# Side-chain edits in a minibinder against a DUF6950 family protein

The target was a DUF6950 family protein from Alphaproteobacteria, and the sequence used may represent just one domain of it. Its binding site combined a helical face with neighboring strands and loops. The binder was a helical protein of 91 residues. All structures and binding outcomes described here were computed, and none was measured.

Target sequence: MHLDDYLDAASRRPWIYGGGHDGWQGHDCTLFLANWAHSFGRGDPGVYRGSYATKEEAVAIIERARGLVPLIMTALVNVGWRGRDGDPQDGDIGVVVCDGIDVGAIRRGRRWIIADEHQLAHLPGNLFIRTVWHP

Starting binder sequence: MELKEELIRIFKLMYEFKRRRFRRGAEEEEDEEDEEDQYRSVAIEMFNYFKDLPEEQVAKIAEAQFYSDDPELRKLIERFLELFREYRKEQ

Modelled complex:
Amino acid sequence: MHLDDYLDAASRRPWIYGGGHDGWQGHDCTLFLANWAHSFGRGDPGVYRGSYATKEEAVAIIERARGLVPLIMTALVNVGWRGRDGDPQDGDIGVVVCDGIDVGAIRRGRRWIIADEHQLAHLPGNLFIRTVWHP
Amino acid sequence: MELKEELIRIFKLMYEFKRRRFRRGAEEEEDEEDEEDQYRSVAIEMFNYFKDLPEEQVAKIAEAQFYSDDPELRKLIERFLELFREYRKEQ
């Protein structure tokens, strides 16, 4: 799937922690990433999809993984993504630091795209990168 | 030196290697102590995650995450996995 087509579709997707009962009715901040990676046809990295329904449950999953980076890294490696060598490229997934907070994002041009409860937000491309993966 | 601390140090070096490639030779990075703390923070997170995983899974993740044709980075991965095996024997 082309990145711009994905982002356009994702901009209309409802916010539902865990994606809803079947896990595909909406997205949250991490399922936004998982849906993009899933579109590459190598399996669904959203291993907790459909298994939670609240923010508190989503936070507990991240804490059990010891952080957002370990959670995303393990999920992406298991579907064939690798750590990016060099500068991020369009379609890469990364964990970046925004206002002291780790956020998962998709690279597009000179921006990092995140899903929040109300919209897809466009963050500056020069935020500190904890790590980046490519398909 | 304690094996735990050496593992964290090597993991931090692997991250820095992957992130510093476009910054190599750049003058502005010498005063980025906050970046050093950020890489160490990630290394600690990953150590805490890896220490409870099977060795085979740790190797798979590390090799995928830090895949490179650079012989220095490949050597760091091999050293990390070697020391991780020693760490697990002592636990």

On the target's helical face, Pro70, Met73 and Val77 offered nonpolar surface beside Arg66 and Thr74. One target loop carried the acidic Asp85 and Asp87, while another stretch presented Phe128, Ile129, Arg130, Thr131 and Trp133. Each trial applied a pair of edits to the working design, meaning the best binder so far, and was compared with it.

## Trial 1: Tyr49→Ser and Ala64→Leu

Tyr49→Ser with Ala64→Leu left predicted binding about the same, so the starting sequence remained the working design. The binder's Tyr49 had lain against target Ala65, Arg66, Pro70 and Thr74, hydrogen-bonding to the last. Serine still reached Pro70 and bonded to the Ala65 backbone instead. Binder Leu64 kept alanine's contact with target Val77 but lost the backbone hydrogen bond to Gly83.

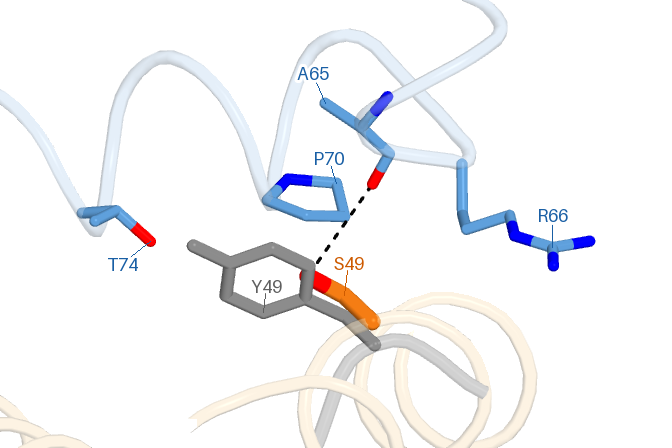
Tyr49→Ser beside target Ala65, Arg66, Pro70 and Thr74, with the old side chain in gray, the new one in orange and target residues in blue. Each close-up shows one of several predicted models, with close polar atoms joined by dashes; the text follows the consensus of the predictions, so the two can differ.

## Trial 2: Val42→Gln and Glu45→Lys

The predicted effect of Val42→Gln and Glu45→Lys was neutral, and neither was kept. Binder Gln42 retained valine's contact with target Arg130 and also reached Val69. Lysine removed the acidic charge that binder Glu45 had held near target Asp102, but only grazed Arg66. Any relief may have been offset by losses elsewhere, including the hydrogen bond from binder Gln38 to target Arg130.

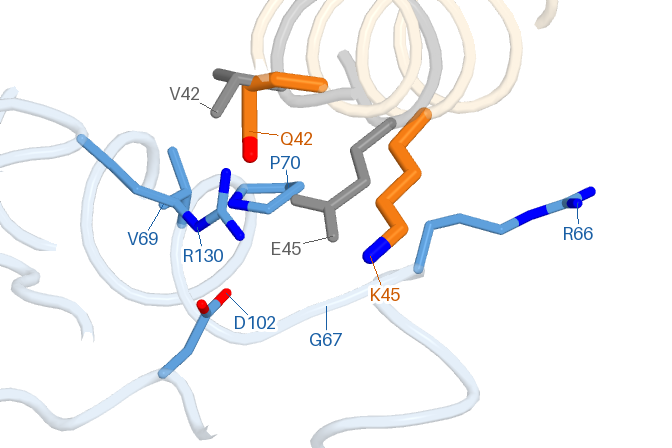
Val42→Gln and Glu45→Lys with target Arg66, Val69, Pro70, Asp102 and Arg130.

## Trial 3: Lys18→Glu and Gln38→Glu

Combining Lys18→Glu with Gln38→Glu was predicted to diminish binding sharply, and the pair was discarded. Binder Lys18 had rested against target Asp85, while binder Gln38 had engaged target Phe128 and Arg130. The variant could not be placed reliably, so its contacts were unknown. Repulsion between the new Glu18 and the target's aspartate was a plausible cause.

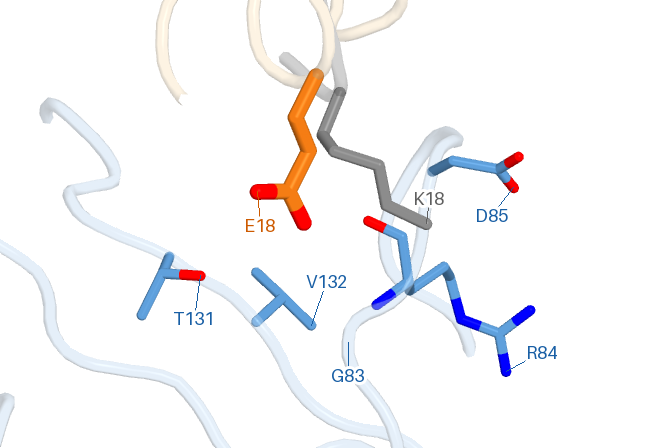
Lys18→Glu near target Gly83, Arg84, Asp85 and Thr131.

## Trial 4: Glu45→Arg and Gln65→Arg

The variant carrying Glu45→Arg and Gln65→Arg underperformed by a wide margin in silico and was dropped. No dependable model of the complex emerged. Binder Gln65 had fitted against target Met73 and Trp133 while hydrogen-bonding to Thr131 and Trp133. A glutamine amide both donates and accepts hydrogen bonds, a role the longer, charged arginine would struggle to fill. The arginine replacing binder Glu45, near target Asp102, could also have contributed.

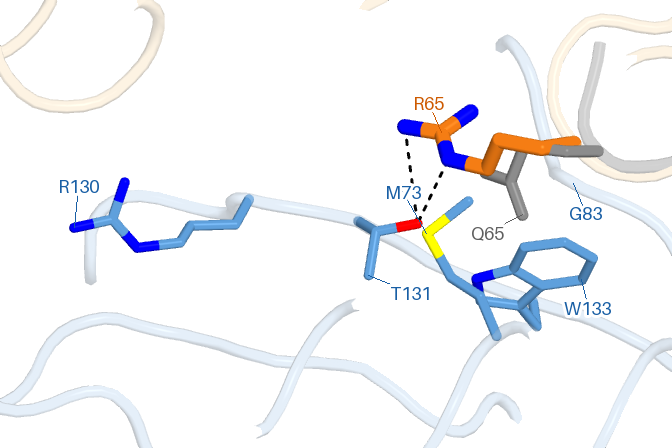
Gln65→Arg among target Met73, Gly83, Arg130, Thr131 and Trp133.

## Trial 5: Lys18→Leu and Gln38→Glu

With Lys18→Leu and Gln38→Glu, predicted binding was essentially unchanged, and the working design stood. Binder Leu18 still lay against target Asp85. Binder Glu38 preserved glutamine's contacts and added a salt bridge to target Arg130. This variant differed from that of trial 3 only at position 18, which tied the earlier loss to having glutamate there in place of leucine.

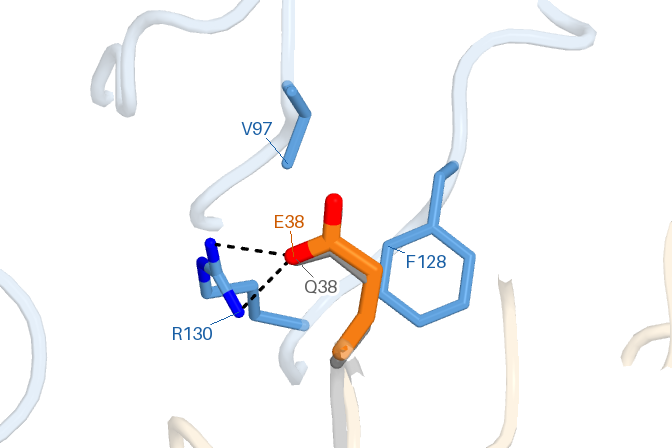
Gln38→Glu beside target Val97, Phe128 and Arg130.

## Trial 6: Arg21→Asn and Lys51→Tyr

Predicted binding was weaker after Arg21→Asn and Lys51→Tyr, and both were set aside. Binder Arg21 had formed a salt bridge with target Asp85, which a short, neutral asparagine could not reproduce. Tyrosine removed the like charge that binder Lys51 had placed near target Arg66, but added a bulky ring. The variant's position on the target was uncertain, and neither edit could be singled out.

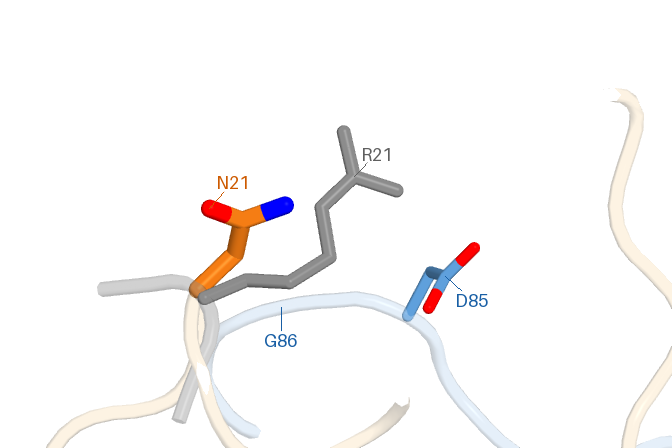
Arg21→Asn next to target Asp85 and Gly86.

## Trial 7: Lys18→Arg and Gln65→Met

Lys18→Arg together with Gln65→Met had a strongly negative predicted effect and went no further. The complex could not be modelled with confidence. Arginine conserved the binder's positive charge near target Asp85, whereas methionine lacked the amide that had bonded to target Thr131 and Trp133. Suspicion therefore fell mainly on binder position 65.

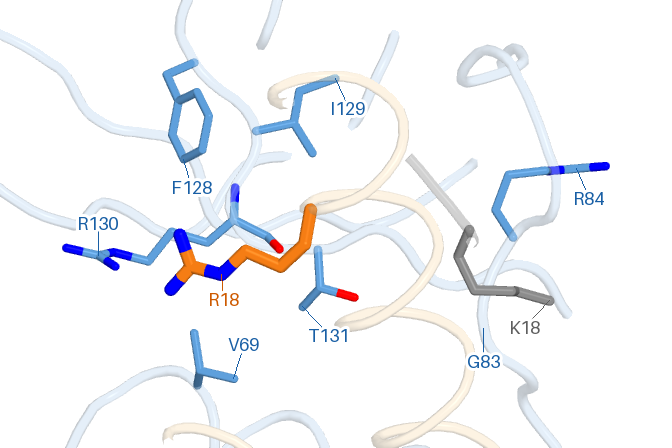
Lys18→Arg, with the variant overlaid on the earlier design's pose, near target Gly83, Arg84, Arg130 and Thr131.

## Trial 8: Lys18→Glu and Lys51→Met

The binder with Lys18→Glu and Lys51→Met underperformed in silico and was not retained. Where lysine had pressed against target Asp85, binder Glu18 only brushed that loop and Thr131. Binder Met51 made no consistent contact, and the backbone hydrogen bond between binder Ala64 and target Gly83 disappeared. As in trial 3, the result suggested that an acid at position 18 suited the target's acidic loop poorly.

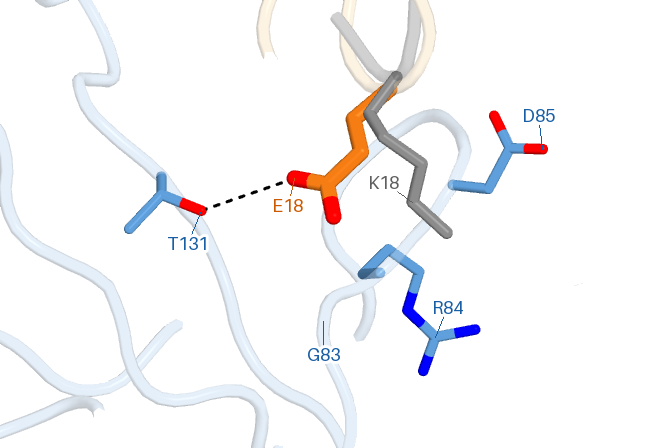
Lys18→Glu facing target Gly83, Arg84, Asp85 and Thr131.

## Trial 9: Arg21→Lys and Tyr49→Phe

Arg21→Lys and Tyr49→Phe made no appreciable difference to predicted binding and were not adopted. Binder Lys21 stayed only loosely in touch with target Asp85, without arginine's salt bridge. Binder Phe49, lacking the hydroxyl that had bonded to target Thr74, settled on Pro70 and Met73. Neither of the original polar interactions appeared indispensable.

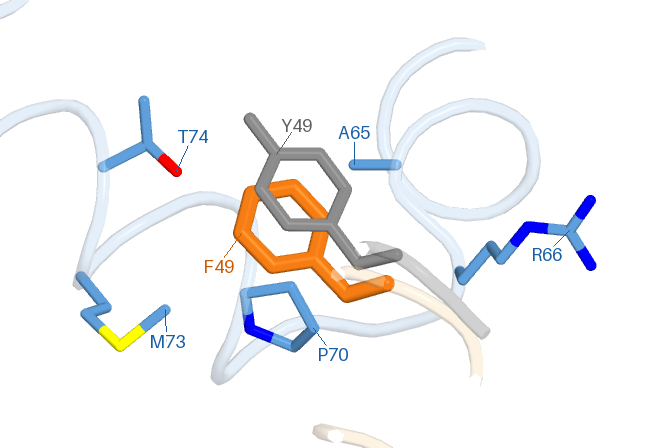
Tyr49→Phe against target Ala65, Arg66, Pro70, Met73 and Thr74.

## Trial 10: Tyr15→Arg and Glu45→Lys

Predicted binding became much weaker with Tyr15→Arg and Glu45→Lys, so the working design was unchanged. The variant had no well-defined placement. Because Glu45→Lys had been tolerated in trial 2, albeit with another partner, Tyr15→Arg was the likelier cause. It exchanged a ring resting on target Thr131 for a flexible cation, possibly unwelcome near target Arg130.

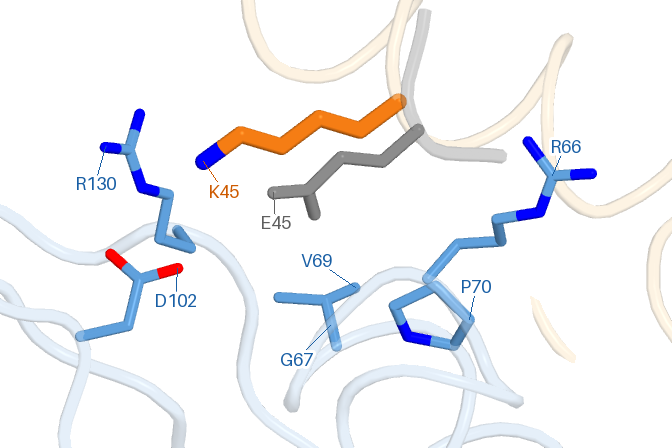
Glu45→Lys with target Arg66, Val69, Pro70, Asp102 and Arg130.

## Trial 11: Tyr15→Leu and Gln65→Leu

Tyr15→Leu paired with Gln65→Leu was predicted to diminish binding greatly, and both were abandoned. The original binder residues had converged on target Thr131, one through ring packing and the other through a hydrogen bond. Leucines could supply neither a flat ring nor a polar group. That may explain the loss, although no trustworthy complex was available to confirm it.

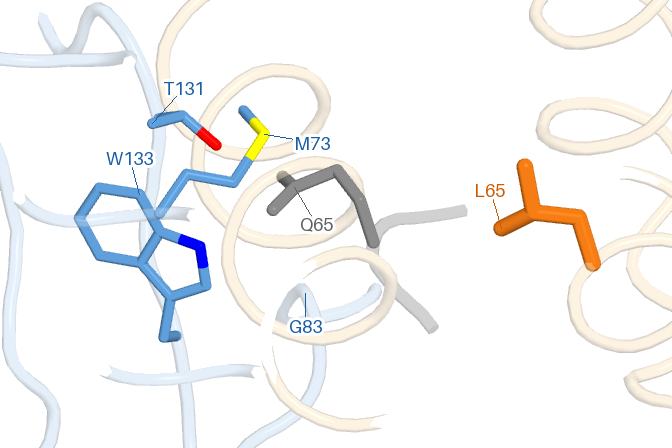
Gln65→Leu, with the variant superposed on the earlier design's pose, beside target Met73, Gly83, Thr131 and Trp133.

## Trial 12: Tyr49→Leu and Gln65→Leu

A large negative effect was predicted for Tyr49→Leu with Gln65→Leu, and this pair too was discarded. Again the binder's placement was unresolved. Its position 49 had already accommodated serine and phenylalanine on the target's helical face, so the loss of the Gln65 hydrogen bonds to target Thr131 and Trp133 seemed the better explanation.

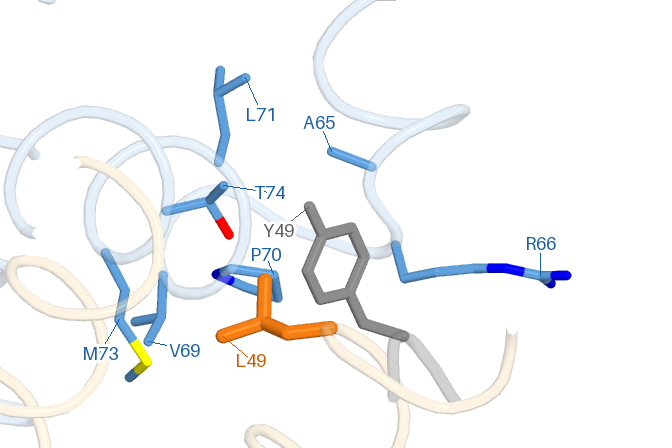
Tyr49→Leu, with the variant laid over the earlier design's pose, near target Arg66, Pro70, Met73 and Thr74.

## Trial 13: Gln38→Leu and Glu45→Trp

Gln38→Leu and Glu45→Trp performed on a par with the working design in silico and did not replace it. Binder Leu38 leaned on target Arg130 but gave up glutamine's hydrogen bond and its contact with Phe128. Binder Trp45 found no steady partner despite its size. New hydrogen bonds from binder Tyr15 and Lys18 to the target backbone may have compensated.

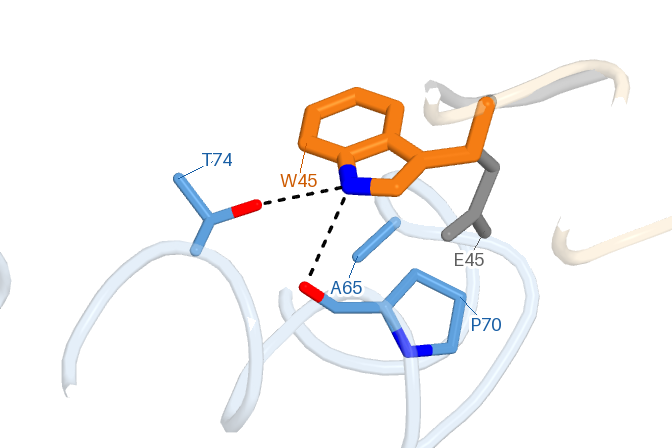
Glu45→Trp, with the old binder overlaid on the new pose, shown with target Ala65, Pro70 and Thr74.

## Trial 14: Tyr15→His and Tyr49→Trp

Predicted binding held level under Tyr15→His and Tyr49→Trp, and neither was carried forward. Binder His15 only skimmed target Arg130 and Thr131, so firm packing there seemed unnecessary, at least with a ring still present. Binder Trp49 covered target Pro70 and Thr74 without tyrosine's hydrogen bond.

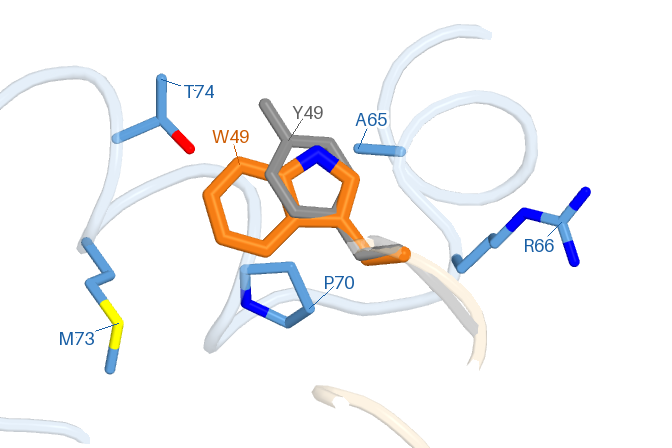
Tyr49→Trp over target Ala65, Arg66, Pro70, Met73 and Thr74.

## Trial 15: Glu35→Ile and Ile61→Leu

Glu35→Ile with Ile61→Leu was predicted to boost binding greatly, and this variant became the working design. Binder Ile61 had touched target Met73 and Thr74. Leucine, which branches farther from the backbone, lay against Met73 and Val77 instead, plausibly a better nonpolar match. Binder Ile35 made only glancing contact with target Phe128, where glutamate had packed, so its own contacts did not explain the gain.

The interface also shifted elsewhere. Binder Lys18 gained a salt bridge to target Asp85 and a hydrogen bond to the Arg84 backbone, and binder Ser41 bonded to target Arg130. Some packing by binder Arg19, Arg21 and Phe22 was lost. The benefit could not be assigned to either edit alone.

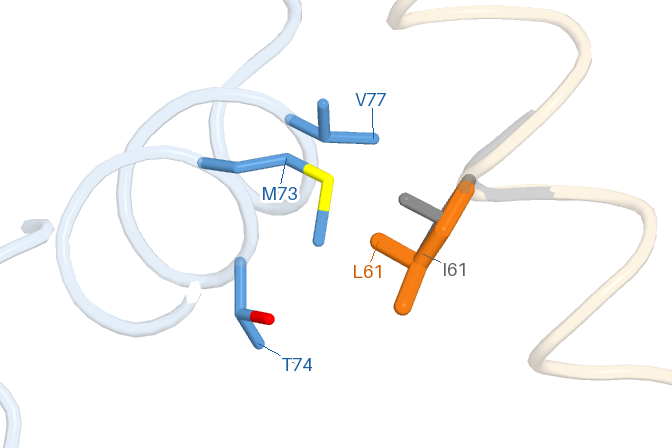
Ile61→Leu beside target Met73, Thr74 and Val77.

## Trial 16: Tyr49→Leu and Gln65→Lys

Against the new working design, Tyr49→Leu and Gln65→Lys underperformed heavily in silico and were dropped. No reliable complex was obtained. Leucine removed the binder's hydrogen bond to target Thr74, a loss tolerated before. Lysine can donate hydrogen bonds but cannot accept them, and it would have brought a charge against target Met73 and Trp133, making it the more probable culprit.

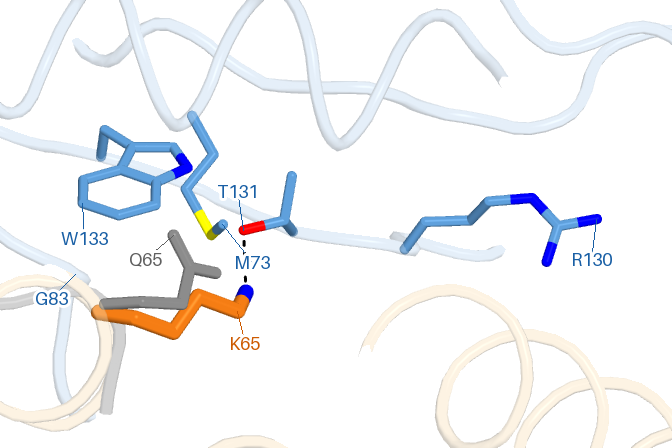
Gln65→Lys among target Met73, Gly83, Arg130, Thr131 and Trp133.

## Trial 17: Phe22→Arg and Ala64→Gly

Predicted binding was stronger with Phe22→Arg and Ala64→Gly, and both joined the working design. Binder Phe22 had by then been lying against target Gly86, Pro88 and Ile129. Arginine kept only the Ile129 contact, and binder Glu27 came to rest on that residue too. Binder Gly64 lost alanine's contact with target Val77 but preserved the backbone hydrogen bond to Gly83.

Both edited positions thus gave up packing, and the contacts alone did not account for the gain. Added positive charge near the target's acidic loop, or greater backbone freedom at the end of the binder's third helix, might have helped.

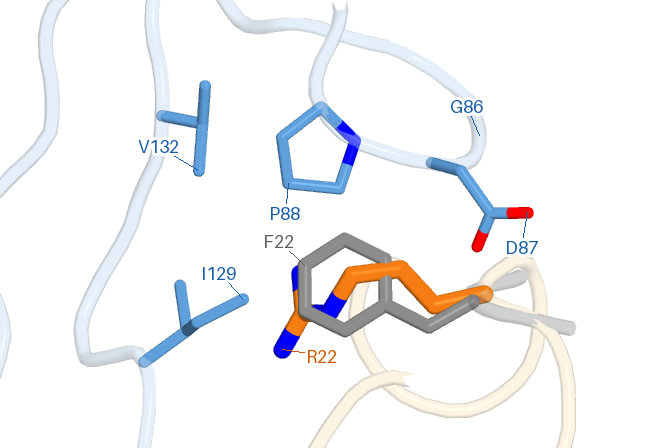
Phe22→Arg near target Gly86, Asp87, Pro88 and Ile129.

## Trial 18: Phe66→Thr and Tyr67→Asp

The predicted effect of Phe66→Thr with Tyr67→Asp was strongly negative, and the pair was not kept. The variant could not be positioned with any certainty. Binder Tyr67 had rested on target Arg82, while binder Phe66 had made no consistent target contact. If the phenylalanine supported the binder's own fold, a small threonine, which suits helices poorly, could have disturbed the interface indirectly.

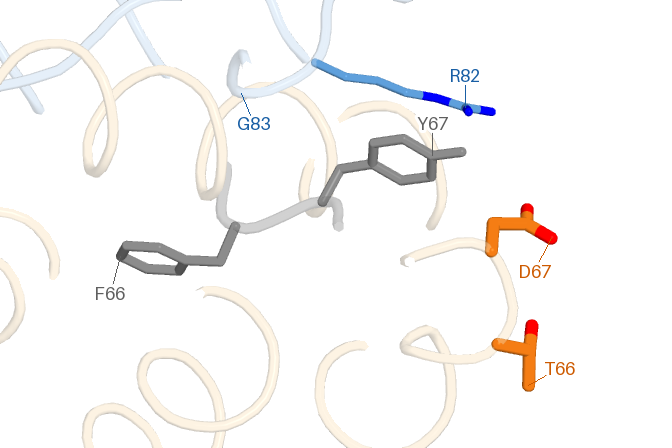
Phe66→Thr and Tyr67→Asp, with the variant superposed on the earlier design's pose, near target Arg82 and Gly83.

## Trial 19: Arg23→Ser and Tyr67→Asp

Arg23→Ser with Tyr67→Asp left predicted binding comparable, and the working design stayed as it was. Binder Ser23 kept the backbone hydrogen bond to target Asp87 and exchanged arginine's salt bridge for another hydrogen bond. Binder Asp67 still lay against target Arg82. Its tolerance here pointed to Phe66→Thr as the main problem in trial 18, though that edit was never tested alone.

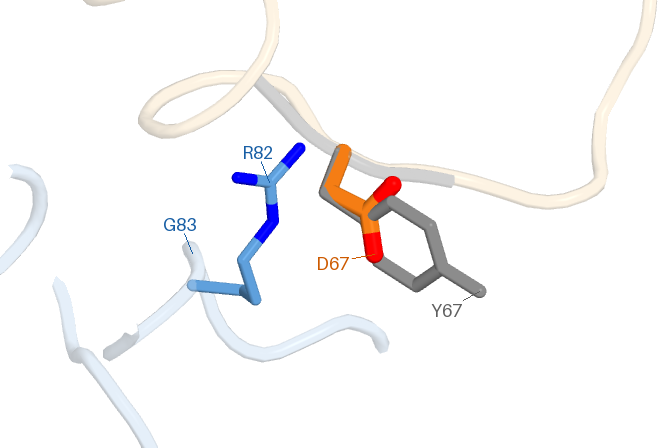
Tyr67→Asp beside target Arg82 and Gly83.

## The design with Phe22→Arg, Glu35→Ile, Ile61→Leu and Ala64→Gly

The best design overall came from trial 17 and included the edits of trial 15. It far outperformed the starting binder in silico, and its interface was predicted with confidence.

Final binder sequence: MELKEELIRIFKLMYEFKRRRRRRGAEEEEDEEDIEDQYRSVAIEMFNYFKDLPEEQVAKLAEGQFYSDDPELRKLIERFLELFREYRKEQ

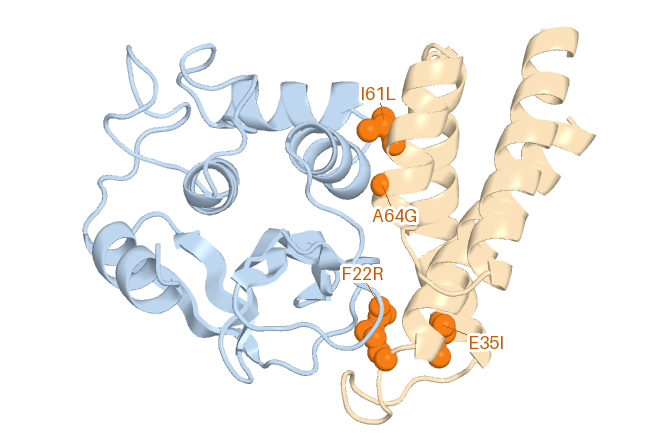
The whole final complex, with the target in pale blue, the binder in pale orange and side chains that differ from the start as orange spheres.

## What the predictions favored at this target

The predictions most consistently favored glutamine at binder position 65, where its neutral amide bonded to target Thr131 and Trp133. Every variant that replaced it, whether with arginine, lysine, methionine or leucine, had far weaker predicted binding, although each also carried a second edit.

On the target's helical face, the favored design placed binder Val42, Met46, Tyr49, Phe50 and Leu61 over the nonpolar surface of target Val69, Pro70, Met73 and Val77. Leu61 arrived with Ile35 in the largest predicted gain, so the two were best kept together, as were Arg22 and Gly64. Position 49 also accepted serine, phenylalanine or tryptophan.

Facing target Asp85 and Asp87, the favored design used the basic binder residues Lys18, Arg21 and Arg23, though individual salt bridges could be spared. Binder Gln38 and Tyr39 engaged target Phe128 and Arg130, with glutamate or leucine also tolerated at position 38. Binder Glu45 and Lys51 remained near like charges on the target, yet no variant that replaced them was predicted to bind better.

Besides replacing Gln65, the changes to avoid, as far as paired edits could show, were an acid at binder position 18, loss of the aromatic ring at position 15, and threonine in place of Phe66.